A lysine at the start of a helix stands out on this target, a GCN5-related N-acetyltransferase from Bacillota: it makes a salt bridge and two backbone hydrogen bonds with the starting 86-residue minibinder. Beside it lies a patch of leucines.

Target sequence: MPYLKKIELDDLQELSTMLKDFWKTQQQDVSKGDILEDLRRLLDPKCVSYLIMSDDKQIAGFIYVNDKYGYVNNIEYLYIKDTFRGQGLGSFALLEIKQILMNKGNERVQIEVMPSNTKALKLYHHLGFDSIDTFTLSTKLPGKTKQIELMGFSFKIND

Starting binder: MSEEEMEELAEKRRSDLIQMKEFFIKILNEDEIDEDEKELIELLEAIIKILRGMDGLSAETKLKAIEMLLEIAFAAVTEFRKERKR

Structure prediction before any mutation:
């Protein structure tokens, strides 16, 4: 059975490696300062963070929730190692985080997704992330765009 | 919480914070260090020295001081990252 494990100090080396790998999948070079700040956030007792453990008790990834607006819990990082993808561990972690936050008395948790990432959007919607809190709007998007109609307005999203 | 339980908690938190700061220093030393990184290492080492020198304090005082030292170290890491992103 997969499970969430509280981050312990013996896990820091592997967590540091996963953070570097996570940012590499985002096509970003990271500095030592970026890794330290990520570790600081993950170890902050005000935040909810866990390692995602496989059936075989191996570290498969991590999940990190932060208080983005002082009253809403935001899932900021969800990472699954390549070798563990396709096993439903991301869905498992999302459902477990919802339960953990509910047990702490929180009634709302959010996740941000790019409109063009329809696969992730469909998954999150299926898991019960079907309420819209806010839109983040920009004056310009890099690259090619396409238009969508939402709430009676025309918006641009990345293509 | 008993005095004995409070002392045990203080020792665990002190040890954990030292170990955490030693890991941060390890990350900073993975490559060549510059002056900003050297200053952060010196701060973290100073915090470790304070943590190791608490043996004369009550458990309650240790716990309060450890919390304050954690906050200082976390703020230093955040400020270090902000200055390098300018």
């Amino acid at each position: 059975m997969p499970y969430l494990k509280k981050i312990e100090l013996d896990d820091l080396q592997e967590l540091s490696t996963m953070l570097k790998d996570f940012w590499k999948t985002q096509q970003q070079d990271v500095s030592k300062g970026d890794i330290l700040e990520d570790l600081r956030r993950l170890l902050d007792p005000k935040c909810v963070s866990y390692l995602i453990m496989s059936d075989d008790k191996q570290i498969a990834g991590f999940i990190y929730v932060n208080d983005k607006y002082g009253y809403v819990n935001n899932i900021e990082y969800l990472y699954i190692k390549d070798t563990f993808r396709g096993q439903g561990l991301g869905s498992f972690a999302l459902l477990e985080i919802k339960q953990i936050l509910m047990n702490k008395g929180n009634e709302r948790v959010q996740i941000e997704v790019m409109p063009s990432n329809t696969k992730a959007l469909k998954l999150y919607h299926h898991l019960g992330f079907d309420s819209i809190d806010t839109f983040t709007l920009s004056t310009k998007l890099p690259g090619k765009t396409k238009q969508i109609e939402l709430m009676g307005f025309s918006f641009k999203i990345n293509d | 919480m008993s005095e004995e339980e409070m002392e045990e908690l203080a020792e665990k938190r002190r040890s954990d914070l030292i170990q955490m700061k030693e890991f941060f220093i390890k990350i900073l030393n993975e490559d060549e260090i510059d002056e900003d990184e050297k200053e952060l290492i010196e701060l973290l080492e100073a915090i470790i020295k304070i943590l190791r020198g608490m043996d004369g304090l009550s458990a309650e005082t240790k716990l309060k001081a450890i919390e304050m030292l954690l906050e200082i170290a976390f703020a230093a890491v955040t400020e270090f990252r902000k200055e390098r992103k300018r």

The structures and binding effects described here may be plausible, but all are computed and none measured. Each variant is built on the reference, the best design so far, and changes are always in the binder.

What follows from D to K at position 16, F to L at 23 and L to F at 28, whose original residues touch target L9, target L12, Q13, S16 and L39, and target K32 and L36, respectively?

The variant is predicted to bind far more weakly, with no reliable pose. Leucine may underfill the aromatic ring's space, but any of the three changes could be responsible.

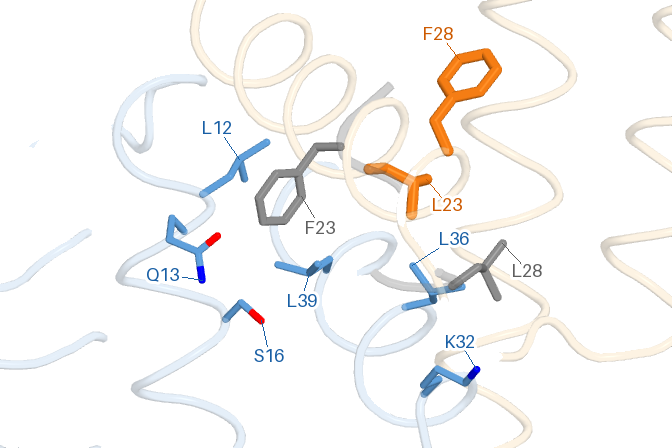
F to L at 23 and L to F at 28 on the earlier pose, old side chains gray and new orange, with target L12, Q13, S16, K32, L36 and L39 blue. Only one of the repeated predictions is pictured each time, with dashes for its possible hydrogen bonds; the text goes by what most predictions agree on, which may be fewer bonds.

Binder D31 grazes target K32, and binder R84 has no lasting partner. What do D to G at position 31 and R to E at 84 do?

Predicted binding tightens, and this variant becomes the reference. Binder E84 hydrogen-bonds to target S31 and the G33 backbone, despite nearby target D34. Binder G31 makes no steady contact, but its flexibility may help binder E30 and E37 make their new contacts with target K32.

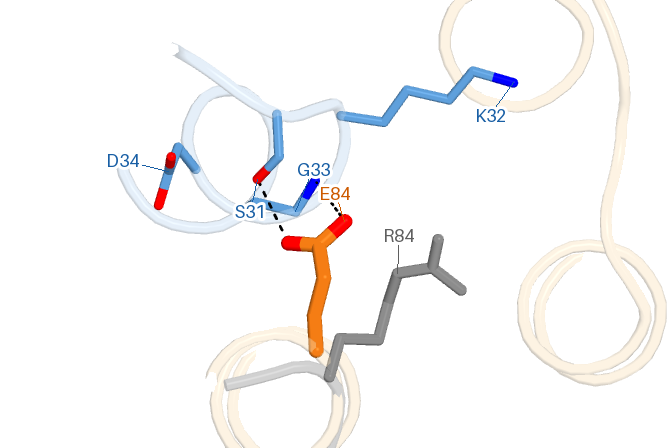
R to E at 84, with target S31, K32, G33 and D34.

What about E to Q at position 22, off the interface, with R to H at 81, where arginine lies against target G33 and E37 and pairs with D34?

Much weaker binding is predicted, and the pose is uncertain. Losing the salt bridge may matter, though neither change is tested alone.

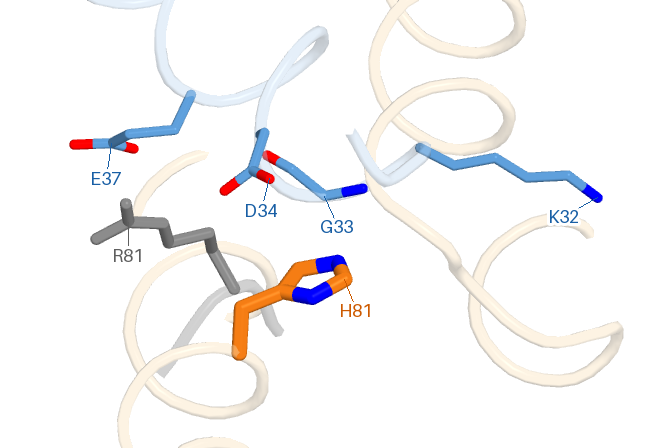
R to H at 81 on the earlier pose, with target G33, D34 and E37.

The backbone of binder E32 hydrogen-bonds to target K32. How does E to P at position 32 fare alongside T to N at the noncontacting position 61?

Predicted binding is about the same, so the reference stays. Proline keeps the bond, which seems not to need the glutamate side chain.

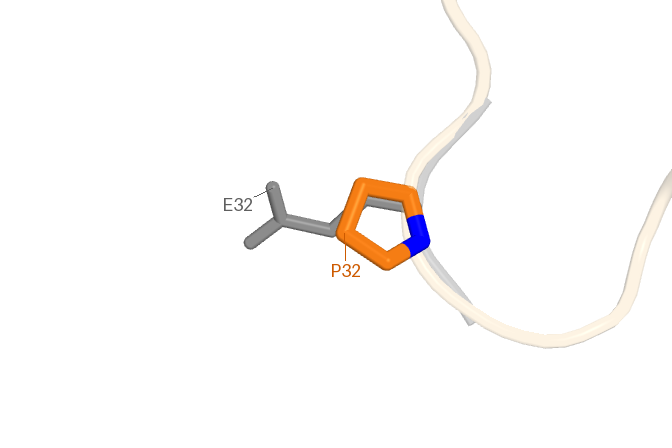
E to P at binder position 32.

Binder L28 touches target K32 and L36, while binder F74 rests against target R40 and D44. What comes of L to E at position 28 and F to Q at 74?

This pair is predicted to bind far more weakly, and no dependable pose emerges. Polar replacements probably cover the target's leucine and arginine stem poorly.

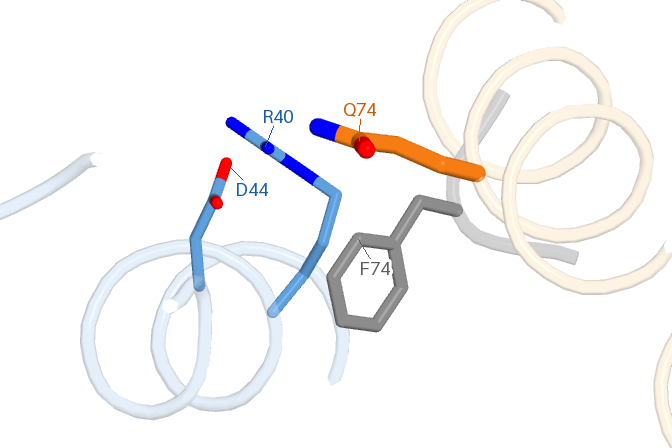
F to Q at 74 on the earlier pose, with target R40 and D44.

Suppose E to P at position 32, the backbone partner of target K32, comes with N to R at 29 and K to E at 64, both noncontacting. What then?

Expected binding hardly moves. The backbone bond survives, and the two new charges find no steady partner.

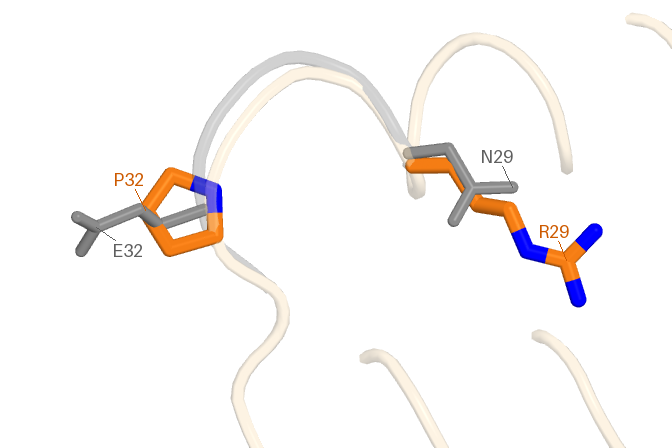
E to P at 32 and N to R at 29 in the binder.

Binder E37 and K85 form salt bridges with target K32 and D34, respectively. What happens with E to P at position 37 and K to L at 85?

Predicted binding is far weaker, with no trustworthy pose. Both bridging charges are gone, and proline may also distort the second helix.

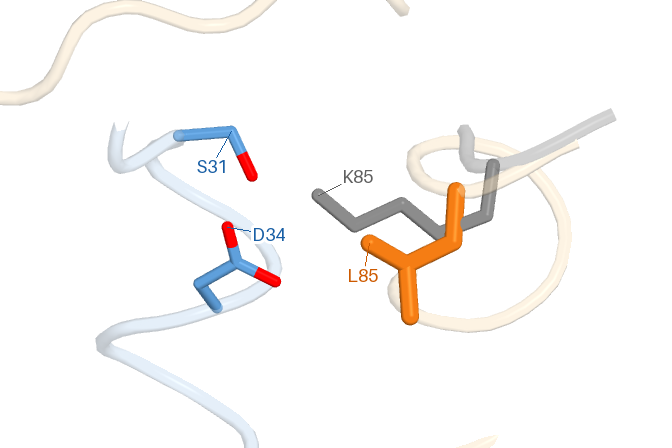
K to L at 85 on the earlier pose, with target S31 and D34.

How do E to A at position 71, F to Y at 80 and E to P at 84 fare, when the old residues respectively graze target K46, cover G33, and hydrogen-bond to S31 and G33?

The variant is predicted to bind much more weakly. Tyrosine still covers target G33, but alanine and proline have no steady contacts, and binder K85 loses its salt bridge. Proline plausibly disrupts the end of the third helix.

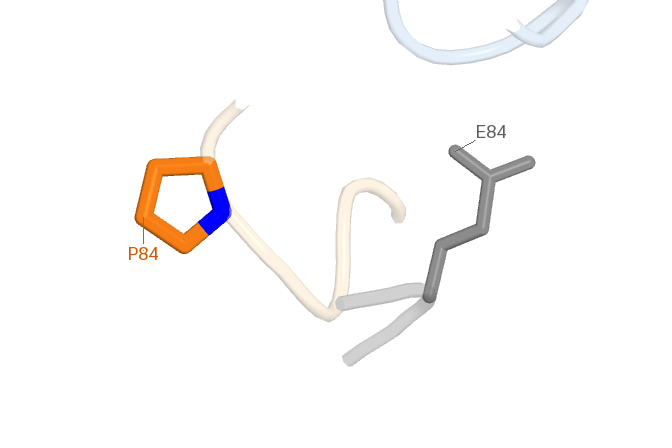
E to P at 84, with the old binder laid onto the new pose.

Binder D16 touches target L9, F24 touches target L36, L39 and L43, and K26 hydrogen-bonds to target Q13. What results from D to R at position 16, F to M at 24 and K to W at 26?

Weaker binding is predicted. Arginine gains a salt bridge to target D10 and tryptophan leans on target K20, but methionine misses target L43. The bond to target Q13 and the bridge from binder E30 to target K20 also disappear, perhaps outweighing the gains.

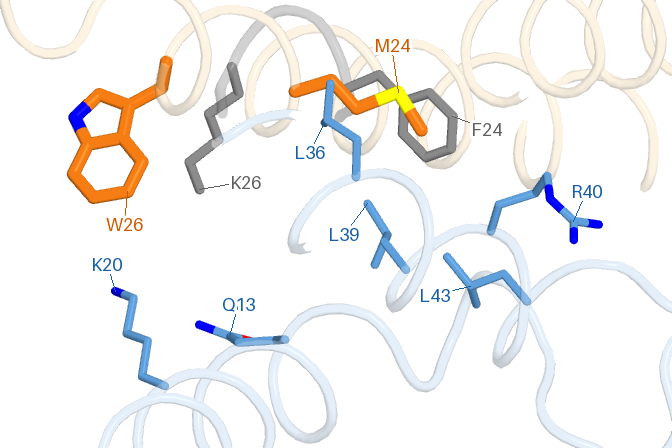
F to M at 24 and K to W at 26, with target Q13, K20, L36, L39 and L43.

What about Q to M at position 19, E to A at 84 and K to R at 85, replacing the partners of target L9, of S31 and G33, and of D34?

This combination is predicted to bind more weakly. Methionine and arginine preserve the old contacts, so the hydrogen bonds lost with alanine are a possible cause.

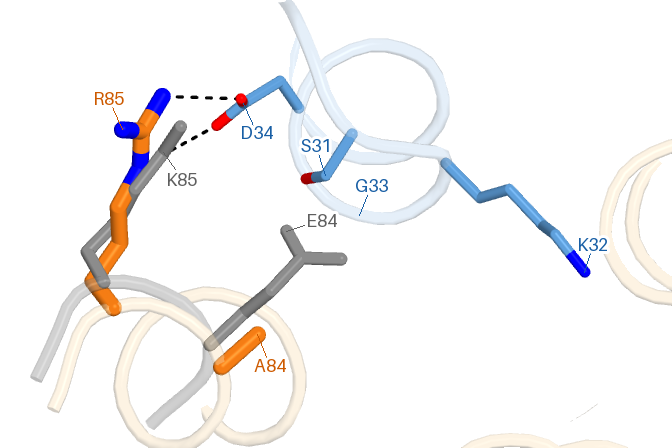
E to A at 84 and K to R at 85, with target S31, G33 and D34.

Binder M20 touches target L9 and L43, binder K21 has no partner, and binder R81 meets target G33, D34 and E37. What follows M to I at position 20, K to I at 21 and R to H at 81?

The variant is predicted to bind more tightly, and all three changes enter the reference. Binder I20 keeps both leucine contacts, I21 makes none, and H81 trades the salt bridge for packing and a hydrogen bond with target D34. Histidine is thus acceptable here: either Q22 caused the earlier loss, or the isoleucines compensate.

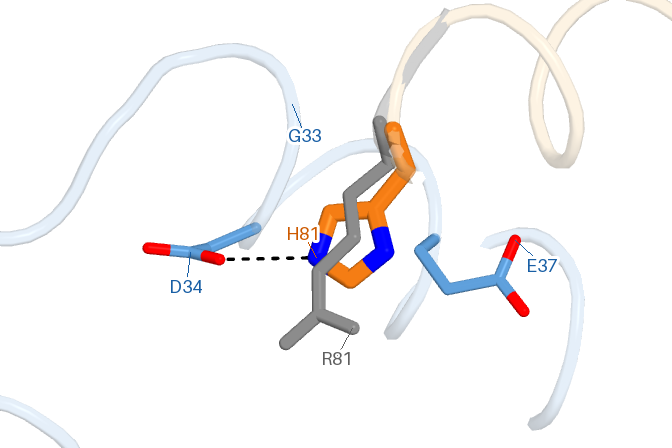
R to H at 81, with target G33, D34 and E37.

Binder F24 now touches target L36 and L39, L28 meets target K32 and L36, and F74 covers target R40, L43 and D44. What do F to R at position 24, L to F at 28 and F to L at 74 do?

Computed binding weakens sharply, leaving no reliable pose. Burying a charge among leucines is probably costly, although the other changes may contribute.

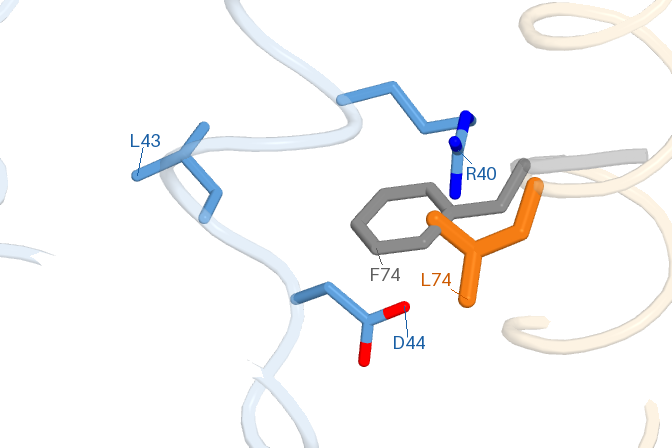
F to L at 74 on the earlier pose, with target R40, L43 and D44.

And F to L at position 24, E to K at 37 and F to M at 80, replacing the partners of target L36 and L39, of K32, and of G33?

Far weaker binding is expected, and the binder cannot be placed with confidence. The new lysine may repel target K32, while losing two rings could loosen the packing.

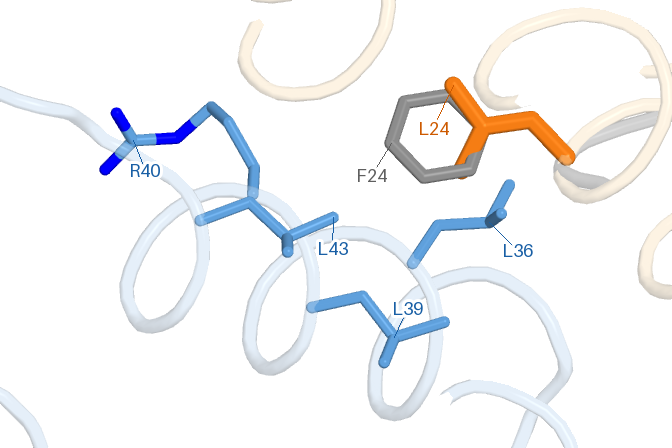
F to L at 24 on the earlier pose, with target L36, L39, R40 and L43.

What if E to D at position 37, the salt-bridge partner of target K32, accompanies T to N at 61 and L to R at 70, both without steady contacts?

The variant is predicted to bind about as tightly as the reference, which stays. Aspartate keeps the bridge, suggesting that charge matters more than length. Arginine reaches target P45 but sits near the like-charged K46.

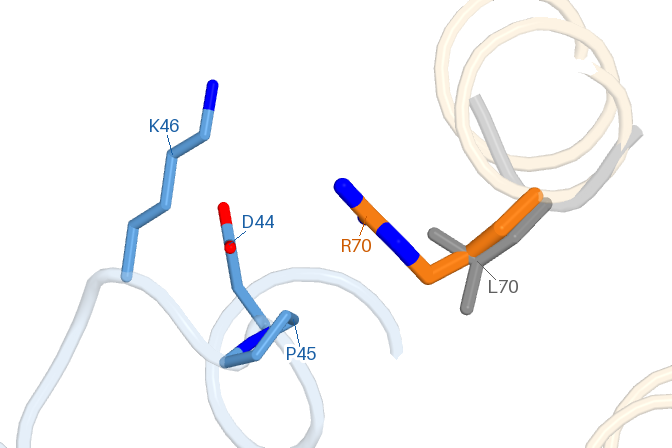
L to R at 70, with target D44, P45 and K46.

Binder I33 brushes target K32, and binder L70 has no lasting contact. How do I to V at position 33 and L to Q at 70 fare?

Predicted binding is essentially unchanged. Valine only skims target K32 and glutamine target P45, so both positions appear peripheral.

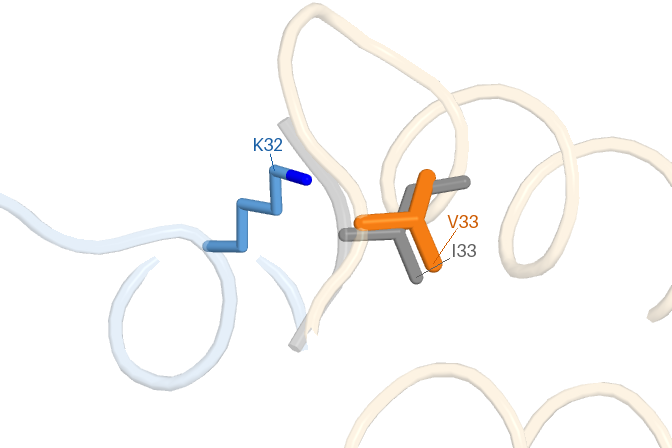
I to V at 33, with target K32.

Binder F23 touches target L12, Q13, S16 and L39, I27 touches target L36, and H81 meets target G33, D34 and E37. What comes of F to W at position 23, I to E at 27 and H to V at 81?

The result is predicted to bind far more weakly. Tryptophan loses target S16 and L39, and valine loses target D34. Glutamate leaves target L36 for S16, K20 and I35, and these new contacts apparently cannot repay the losses.

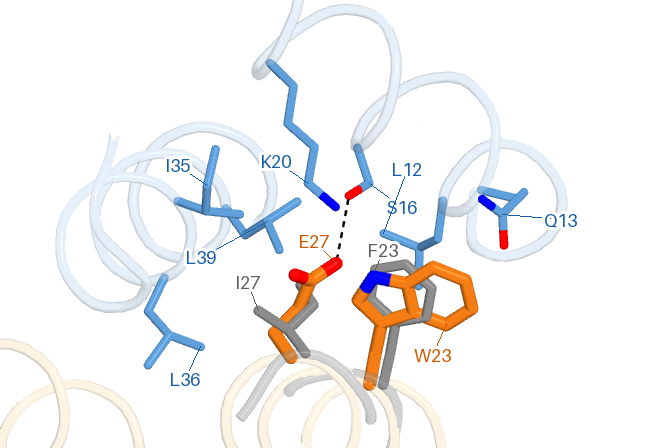
I to E at 27 and F to W at 23, with target L12, Q13, S16, K20, I35, L36 and L39.

What about F to I at position 24 and L to D at 28, both against target L36, with F to E at 74, against target R40, L43 and D44?

Predicted binding falls steeply, and no convincing pose remains. Two carboxylates replace hydrophobic side chains, probably where shedding water is expensive.

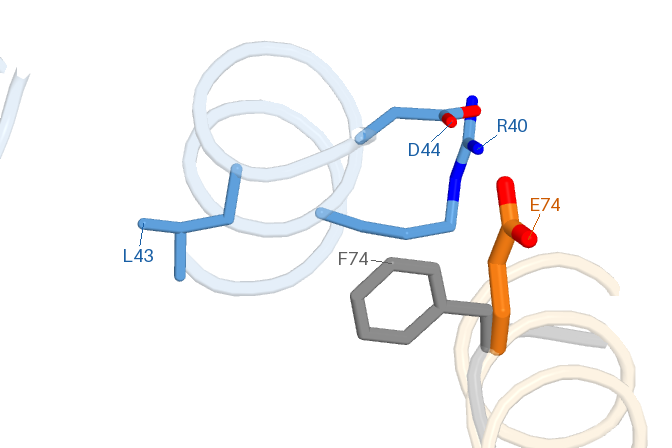
F to E at 74 on the earlier pose, with target R40, L43 and D44.

Binder E71 grazes target K46, F80 covers target G33, and E84 hydrogen-bonds to target S31 and G33. What follows E to R at position 71, F to V at 80 and E to L at 84?

Modelled binding stays about level, and the reference is kept. Valine and leucine make no steady contacts, while arginine bridges to target D44 and lies against K46 despite their like charges. That gain may offset the losses, or positions 80 and 84 may contribute little.

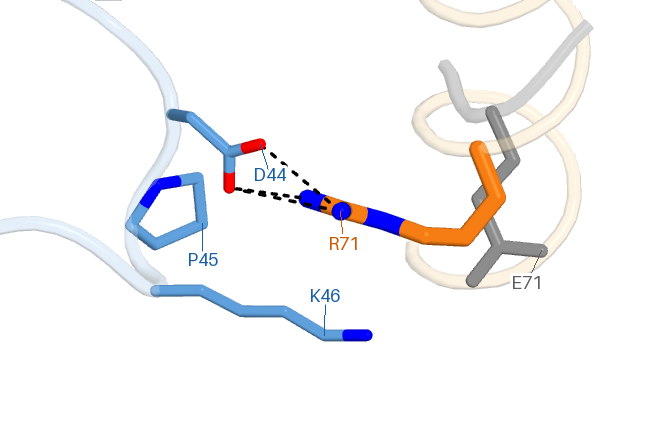
E to R at 71, with target D44, P45 and K46.

The best design carries I20, I21, G31, H81 and E84, and is predicted to bind far more tightly than the start.

Final binder: MSEEEMEELAEKRRSDLIQIIEFFIKILNEGEIDEDEKELIELLEAIIKILRGMDGLSAETKLKAIEMLLEIAFAAVTEFHKEEKR

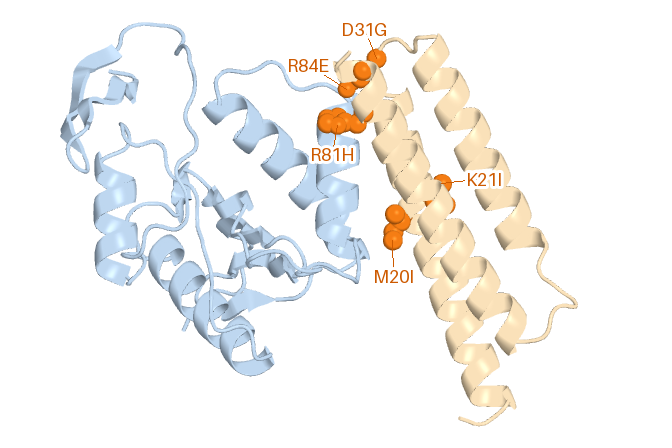
The final complex, with the target pale blue, the binder pale orange and side chains that differ from the start as orange spheres.

The predictions favor a hydrophobic binder face, with I20, F23, F24, I27, L28, F74 and V77 covering the target's leucines and R40. Around it, they favor an acid at binder position 37 and loop backbone bonds for target K32, hydrogen bonds from binder K26 and T78, and, for target D34, histidine or arginine at 81 and a positive charge at 85. Binder E84 appears useful but replaceable, and positions 32, 33, 61 and 70 tolerate the changes tried. Although grouped changes leave individual blame uncertain, the predictions argue against charging or resizing the central hydrophobic residues, reversing the charge at 37, and putting proline in the contacting helices.